Student: How does a nanobody grip a surface where greasy helical side chains lie right beside acidic ones?

Tutor: That is the problem posed by this acyl carrier protein from Micromonospora. Burying hydrocarbon is favorable, but burying a carboxylate without a partner is costly. Every structure and binding outcome we discuss comes from a structure prediction model, not from measurement.

Student: The target sequence is MNEIIADLMKVVTDITEGEVQPDPAQTGDDSIRNLGLNSLRMLNFLVTVEDMFGIEWEDDLPESVLGSFEQMARYITEQRDVQYA

The starting nanobody is QVQLQESGGGLVQAGGSLRLSCAASERLFKRGVIGWFRQAPGREREFLAQILGLGGFIYYAESVKDRTTISRDNAKNTVYLEMNNLNADDTGIYFCAALTISRRTYSVGVEYWGQGTQVTVSS

This is the structural model for those sequences.
């Protein structure tokens, strides 16, 4: 969980070339949404995370999942567990 | 082949509202970024609002965010733009557009432009 969140935060920093640097203490509800990424940066983030963890986002995932570091990390963990089950 | 189709333009009175529709293909609607733009006479196309299919993330141009709403109807693969308190400066051709990103290079482009729908604000 914490390692995945750290990786997610690094991706945000990398794709924004350091312009957006997430606060490590802000991982809960809306923690990604509150970063203020425009839709194109958000798309770049989501695609990068898919590639990094070898997962696919389900089409109808809500903003509450994709907008939170903790919720996103939980989803990633669950997808990798299902993938190997 | 038409991938995006705008509708809902026309004549609107100053102080009134517009509600535009953008019907999109399933792929563009569910995973792409669909945005609204407008072009006033003699000006460049201006970004208004966009919505990412994944997660439904919404972003607005600062100049219009206080009177503009983008929304969607998942059953119809349709994105809507509502704008209130219209004035003459809102007259123009309104376009929806689909953006995409290459997973290999993370390059972003405009995959499709809609045909455009005219909105005219009368005094």
């Amino acid at each position: 969980m914490n390692e995945i969140i750290a990786d997610l935060m690094k991706v945000v920093t990398d794709i924004t070339e350091g312009e957006v640097q997430p606060d490590p203490a802000q991982t809960g509800d809306d923690s990604i949404r509150n970063l203020g990424l425009n839709s194109l940066r958000m798309l770049n983030f989501l695609v990068t995370v898919e590639d990094m963890f070898g997962i696919e986002w389900e089409d109808d995932l809500p903003e509450s999942v994709l907008g939170s570091f903790e919720q996103m990390a939980r989803y990633i963990t669950e997808q990798r567990d299902v993938q190997y089950a | 082949q038409v991938q995006l189709q705008e509708s809902g333009g026309g004549l609107v009175q100053a102080g009134g509202s517009l509600r535009l529709s953008c019907a999109a293909s399933e792929r563009l609607f569910k995973r792409g970024v669909i945005g609204w733009f407008r072009q006033a006479p003699g000006r460049e196309r201006e970004f208004l609002a966009q919505i990412l299919g994944l997660g439904g993330f919404i972003y607005y141009a600062e100049s219009v965010k206080d009177r503009t709403t983008i929304s969607r109807d998942n059953a119809k693969n349709t994105v809507y733009l509502e704008m209130n308190n219209l004035n003459a400066d809102d007259t123009g051709i309104y376009f929806c557009a689909a953006l995409t990103i290459s997973r290999r290079t993370y390059s972003v482009g405009v995959e499709y432009w809609g045909q455009g729908t005219q909105v005219t604000v009368s005094s």

Numbering runs sequentially along each chain, with no antibody scheme. Each design makes swaps in the incumbent, the best binder so far. What does p.Gly55Ile in CDR2 do?

Tutor: It comes out far behind in the prediction, with no reliable pose. Gly55 only grazes target Glu63 and Leu66, and a branched side chain may not fit there.

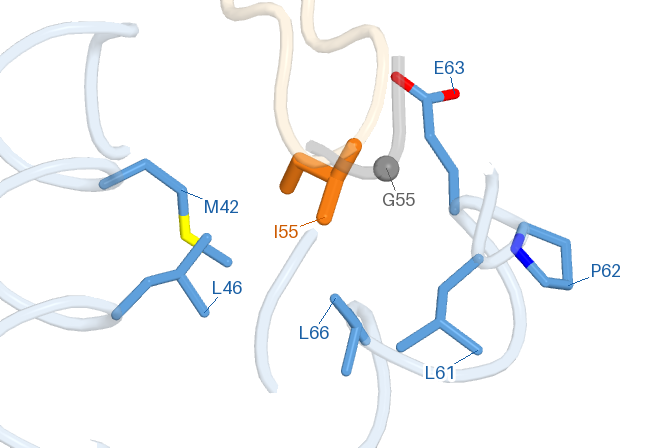
The p.Gly55Ile swap near target Glu63 and Leu66, with the old side chain gray, the new one orange and target residues blue. Only one of the repeated predictions is pictured each time, with dashes for its possible hydrogen bonds; only those that persist from model to model count as bonds in the text.

Student: And p.Arg31His/p.Val33Leu in CDR1, with p.Arg103Tyr in CDR3?

Tutor: Binding is predicted to weaken sharply, and the pose becomes uncertain. Arg31 forms salt bridges with target Glu50 and Asp59, which the shorter, mostly neutral histidine would struggle to replace. But Val33 sits against target Ser39, Leu40 and Leu43, and Arg103 against target Val47, so any swap could contribute.

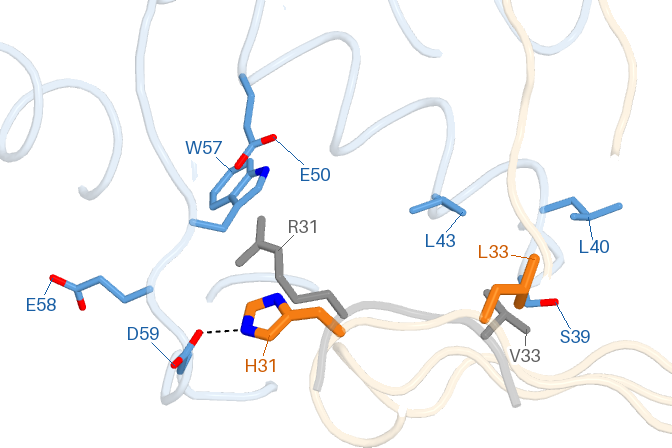
The p.Arg31His/p.Val33Leu swaps near target Leu43, Glu50 and Asp59.

Student: What about p.Leu52Ser/p.Arg103His/p.Tyr106Asn, across CDR2 and CDR3?

Tutor: This is predicted to destabilize the complex greatly, leaving no dependable pose. Leu52 covers target Ser39, Met42 and Leu43, and serine offers little to bury there. Changes to Arg103, beside target Val47, and Tyr106, skimming target Asn44, cloud the cause.

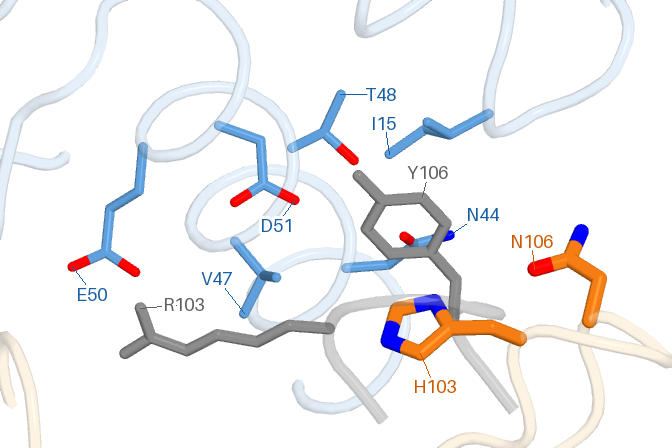
The p.Arg103His/p.Tyr106Asn swaps overlaid on the earlier pose, near target Asn44 and Val47.

Student: Suppose p.Tyr106Thr comes alone?

Tutor: It comes out far ahead in the prediction and becomes the incumbent. Threonine skims target Asn44 just as tyrosine does, while binder Val108 loses target Leu40. These contacts don't explain the gain.

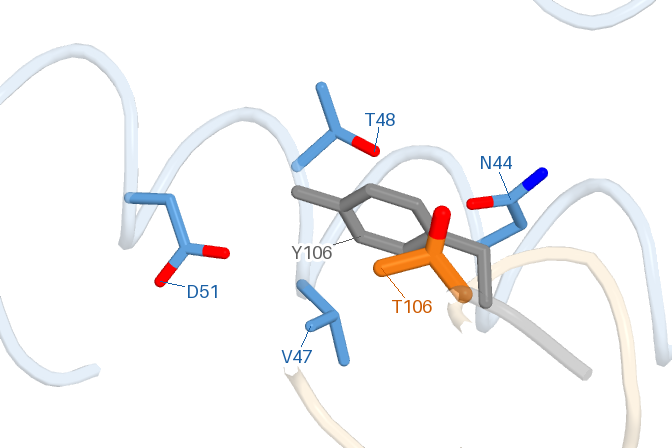
The p.Tyr106Thr swap near target Asn44 and Thr48.

Student: How does p.Leu52Gly/p.Phe57Tyr/p.Tyr59Asp in CDR2 fare?

Tutor: Far behind in the prediction, without a settled pose. Glycine removes the side chain covering target Met42 and Leu43. Tyrosine adds a hydroxyl to the ring lying against target Met42 and Leu66, and aspartate replaces a ring on target Asn38 and Ser39 with a charge. Each could be costly.

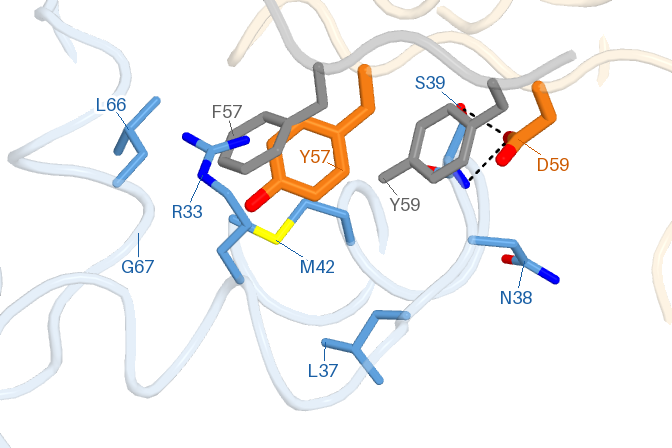
The p.Phe57Tyr/p.Tyr59Asp swaps near target Asn38, Met42 and Leu66.

Student: And p.Gln50Arg/p.Tyr59Leu/p.Thr106Tyr?

Tutor: The model predicts much weaker binding and cannot place the nanobody reliably. In CDR2, Gln50 hydrogen-bonds to target Ser39, with Tyr59 alongside. Longer arginine and nonaromatic leucine may disrupt that arrangement, though the previous winning swap is also undone.

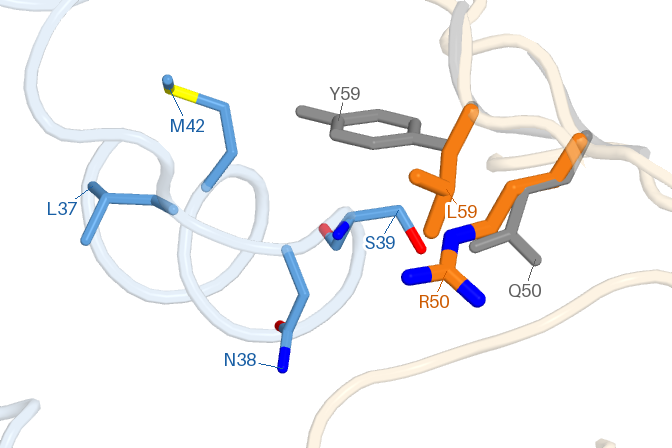
The p.Gln50Arg/p.Tyr59Leu swaps overlaid on the earlier pose, near target Asn38 and Ser39.

Student: What happens with just p.Lys30Met in CDR1?

Tutor: The complex is predicted to be strongly destabilized. Methionine still rests against target Asp59 but cannot keep lysine's salt bridge. That loss may matter in this setting, although contacts also shift elsewhere, with binder Phe57 leaving target Gly67.

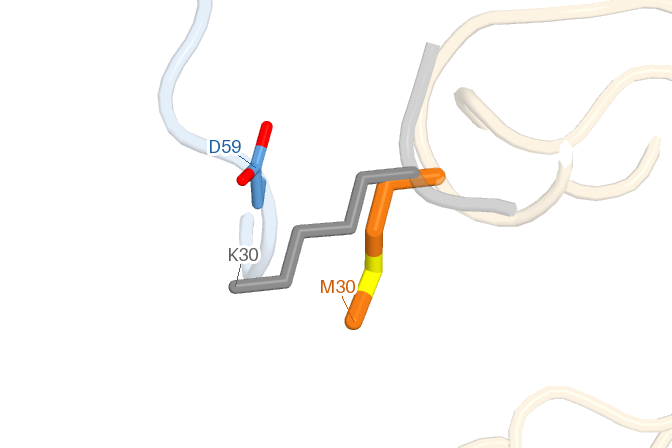
The p.Lys30Met swap beside target Asp59.

Student: What of p.Leu52Met/p.Gly55Tyr/p.Phe57Tyr?

Tutor: It falls far behind in the prediction, with no trustworthy pose. The incumbent's Gly55 makes a backbone-to-backbone hydrogen bond with target Glu63, a close approach that a ring could obstruct. Both other swaps alter the packing around target Met42, so the cause stays open.

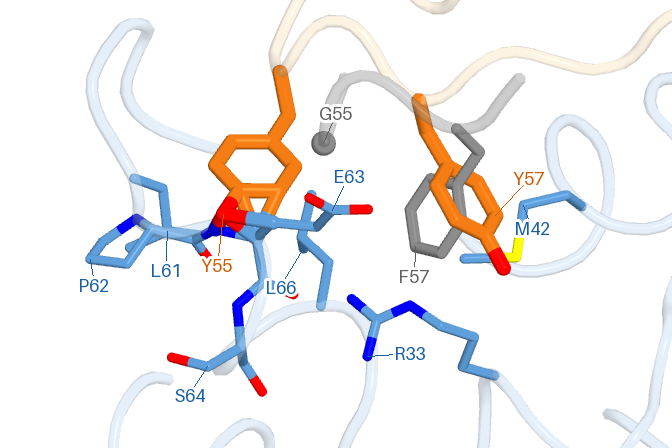
The p.Gly55Tyr/p.Phe57Tyr swaps near target Met42, Glu63 and Leu66.

Student: Then p.Gly32Ala/p.Leu52Ile/p.Thr106Tyr, one in each CDR?

Tutor: This is predicted to strengthen binding, and all three carry forward. Ala32 adds a light touch on target Leu43, while Ile52 keeps target Met42 and trades Leu43 for Ser39. The restored Tyr106 now makes a backbone hydrogen bond to target Asn44 and leans on Thr48. Its value apparently depends on its surroundings, but no swap can take sole credit.

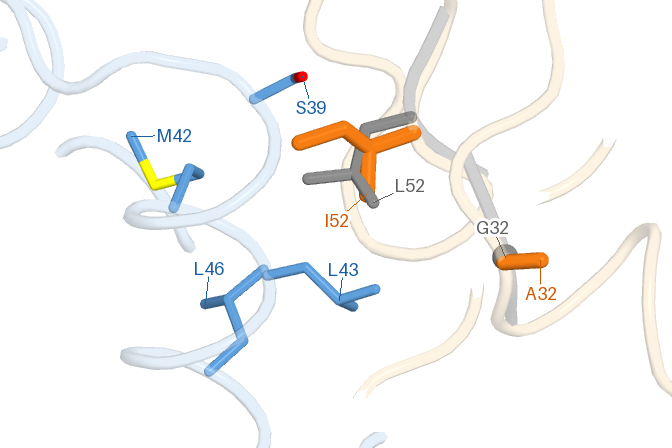
The p.Gly32Ala/p.Leu52Ile swaps near target Ser39, Met42 and Leu43.

Student: How about p.Lys30Arg, with p.Thr100Ser/p.Ile101Val in CDR3?

Tutor: Predicted binding weakens greatly. Arg30 keeps the salt bridge to target Asp59 and adds one to Glu56. Ser100 grazes target Leu43 as threonine does, and Val101 retains target Leu43 and Asn44 while adding Val47. The contacts leave the loss unexplained.

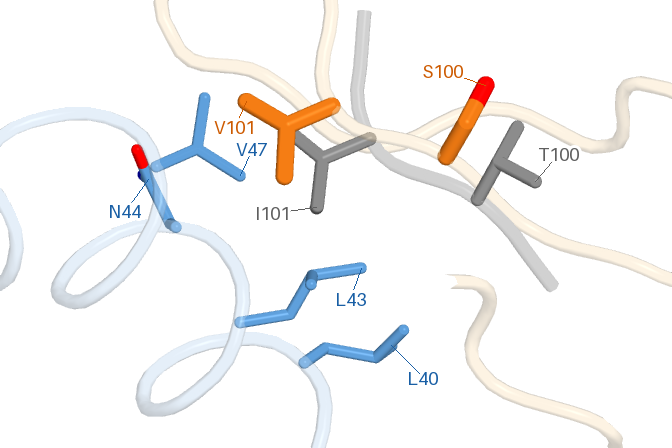
The p.Thr100Ser/p.Ile101Val swaps near target Leu43, Asn44 and Val47.

Student: And p.Ile101Ser/p.Arg103Tyr/p.Val108Met, all in CDR3?

Tutor: The design lands far behind in the prediction, its pose unresolved. Serine strips hydrocarbon from beside target Leu43, and tyrosine cannot reproduce Arg103's salt bridges with target Glu50 and Asp51. Both are plausible costs, as is a longer side chain where Val108 meets target Leu40.

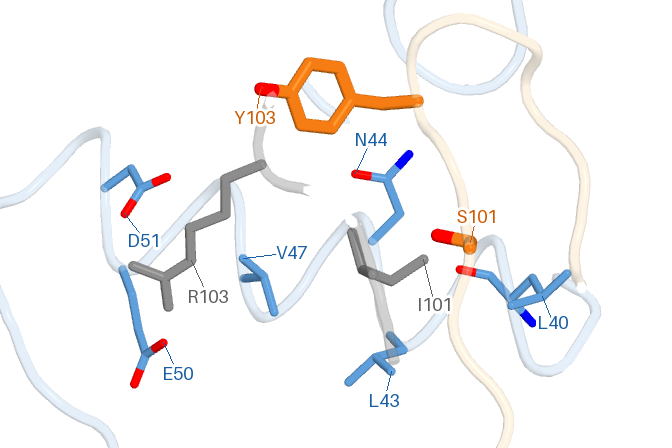
The p.Ile101Ser/p.Arg103Tyr swaps overlaid on the earlier pose, near target Leu43, Glu50 and Asp51.

Student: What does p.Lys30Arg/p.Ala32Tyr/p.Tyr106Arg give?

Tutor: A large predicted destabilization. Arg106 gains a salt bridge to target Asp51 but loses the hydrogen bond to Asn44. Arg30 trades lysine's salt bridge with target Asp59 for a bond to its backbone, and Tyr32 finds no lasting partner. Binder Gln50 and Gly55 lose their hydrogen bonds too, suggesting that the nanobody sits differently.

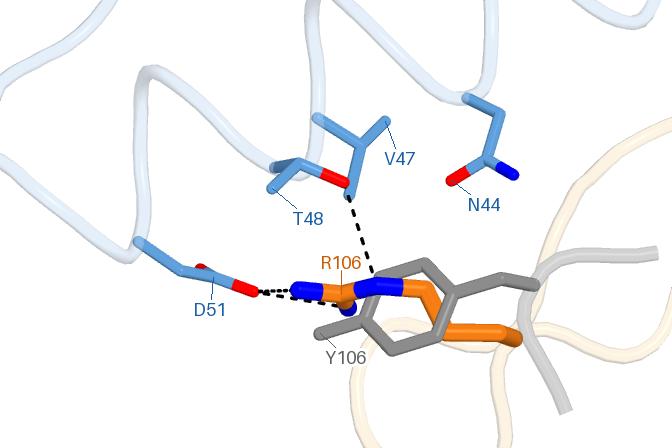
The p.Tyr106Arg swap near target Asn44, Thr48 and Asp51.

Student: Next, p.Ile52Leu/p.Leu99Ile/p.Ile101Val?

Tutor: It comes out far behind in the prediction. Leu52 exchanges target Ser39 for Leu43, Ile99 in CDR3 settles against target Leu40, and Val101 exchanges target Asn44 for Val47. Again Gln50 and Gly55 lose their hydrogen bonds, so small changes in shape may disturb polar contacts elsewhere.

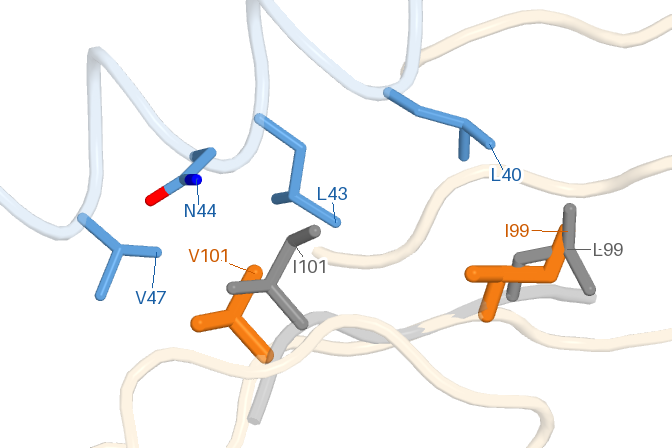
The p.Leu99Ile/p.Ile101Val swaps near target Leu40, Leu43 and Val47.

Student: And p.Lys30Met/p.Ile58Lys/p.Ser102Asp?

Tutor: The complex is predicted to be stabilized, making this the incumbent. Met30 stays against target Asp59 without the salt bridge. Positions 58 in CDR2 and 102 in CDR3 have no lasting target contact before or after. Meanwhile, binder Arg31 gains a hydrogen bond to the backbone of target Trp57, and Ile52 reaches target Leu43. Since p.Lys30Met alone fares badly in an earlier incumbent, context seems to matter, perhaps through loop shape.

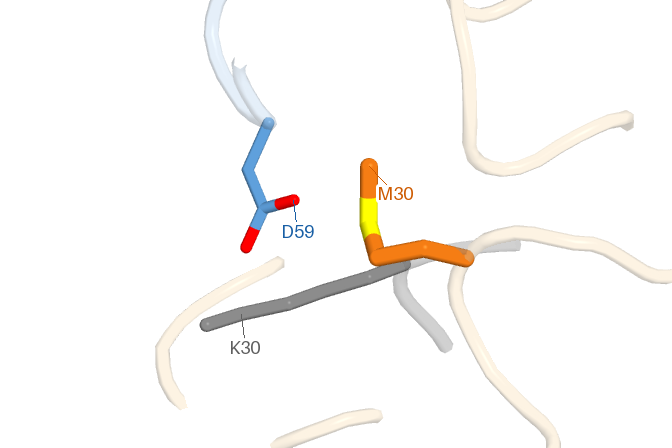
The p.Lys30Met swap next to target Asp59.

Student: What follows from p.Gly55Glu/p.Phe57Pro/p.Leu99Arg?

Tutor: Much weaker binding is predicted. Glu55 presses against target Pro62 and Glu63, losing glycine's backbone hydrogen bond and putting like charges together. Pro57 keeps only target Met42, giving up Glu63, Leu66 and Gly67. Arg99 leaves target Leu40 and merely brushes Leu43. All three look unfavorable.

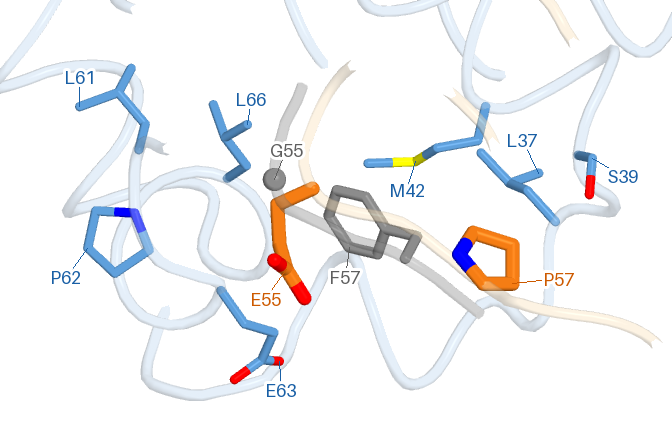
The p.Gly55Glu/p.Phe57Pro swaps near target Met42, Glu63 and Leu66.

Student: How does p.Val33Ile/p.Leu54Phe/p.Tyr106Val compare?

Tutor: It trails far behind in the prediction. Ile33 adds target Leu40, but Phe54 in CDR2 keeps only target Trp57, whereas leucine also reaches Leu46. Val106 loses tyrosine's contacts with target Asn44, Thr48 and Asp51, hydrogen bonds included. Those losses probably outweigh the added packing.

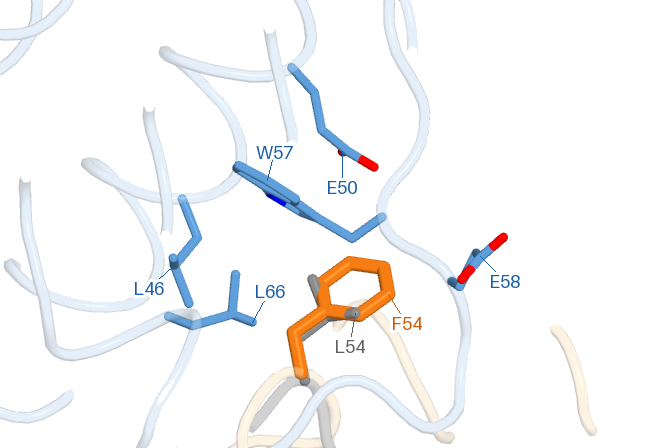
The p.Leu54Phe swap near target Leu46 and Trp57.

Student: And p.Ile52Phe/p.Gly56Lys/p.Thr100Arg?

Tutor: These are predicted to destabilize the complex severely, and no clear pose emerges. Ile52 fits against target Ser39, Met42 and Leu43, Gly56 in CDR2 skims target Glu63, and Thr100 skims target Leu40 and Leu43. Every replacement is larger, so crowding is a reasonable guess.

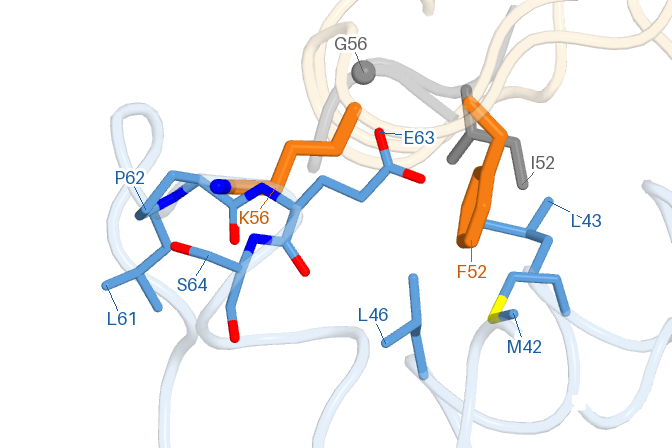
The p.Ile52Phe/p.Gly56Lys swaps overlaid on the earlier pose, near target Met42, Leu43 and Glu63.

Student: What about p.Ala32Val/p.Val33Leu/p.Phe57Tyr?

Tutor: Far behind in the prediction, with no convincing pose. The CDR1 swaps add bulk beside target Leu43, while tyrosine brings a hydroxyl toward target Met42 and Leu66. Every design containing Tyr57 fares badly, but it never appears alone.

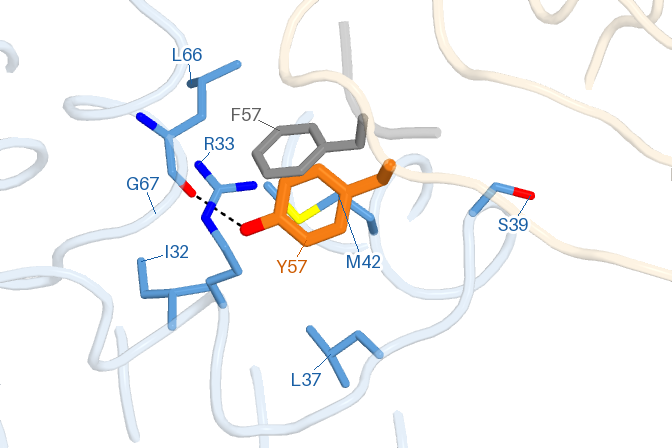
The p.Phe57Tyr swap near target Met42, Leu66 and Gly67.

Student: And p.Ile101Tyr?

Tutor: It is predicted to weaken binding, though less drastically. Isoleucine touches target Leu40, Leu43, Asn44 and Val47, while tyrosine keeps only Val47. Binder Tyr106 also loses its hold on target Asn44 and Thr48, suggesting that the ring fits poorly and displaces its neighbors.

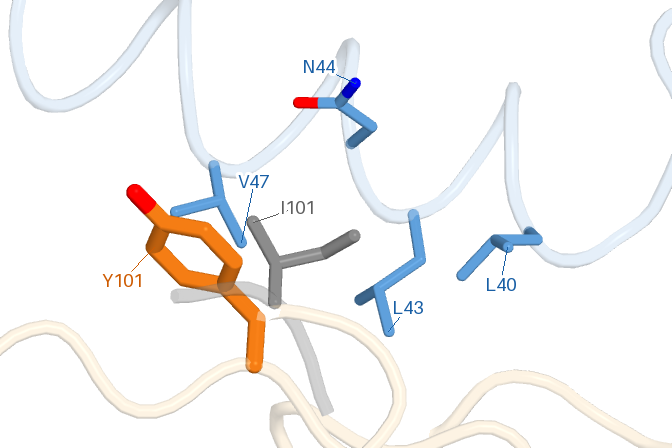
The p.Ile101Tyr swap near target Leu40, Leu43, Asn44 and Val47.

Student: Which design is best overall?

Tutor: The one carrying p.Lys30Met/p.Gly32Ala/p.Leu52Ile/p.Ile58Lys/p.Ser102Asp, with Tyr106 restored. It comes out far ahead of the start in the prediction, with a confidently modelled interface.

Its sequence is QVQLQESGGGLVQAGGSLRLSCAASERLFMRAVIGWFRQAPGREREFLAQIIGLGGFKYYAESVKDRTTISRDNAKNTVYLEMNNLNADDTGIYFCAALTIDRRTYSVGVEYWGQGTQVTVSS

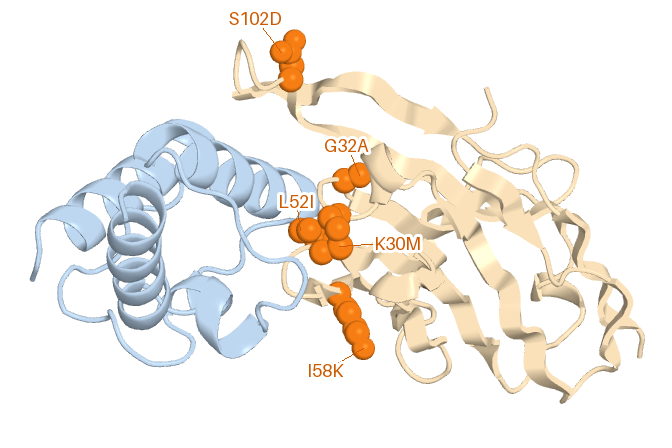
The final complex, with the target pale blue, the binder pale orange and side chains that differ from the start as orange spheres.

Student: So what does this target want from a binder?

Tutor: The predictions favor closely fitted hydrophobic side chains over its helices. Binder Val33, Ile52, Leu99 and Ile101 cover the patch around target Leu40, Met42 and Leu43. Leu54 meets target Leu46 and Trp57, and Phe57 spans target Met42 and Leu66.

Around that patch, they favor Arg31 and Arg103 facing target Glu50, with Arg103 and Tyr106 also engaging target Asp51. Gln50 and Tyr59 attend to target Ser39, and Gly55 leaves room for a backbone hydrogen bond to target Glu63.

They disfavor side chains at binder position 55, a ring at 101, and designs that shrink, enlarge or add polarity to the central hydrophobic residues, although most of that evidence comes from combined swaps. Positions 30 and 106 depend on context, and an extra salt bridge is no guarantee of better predicted binding.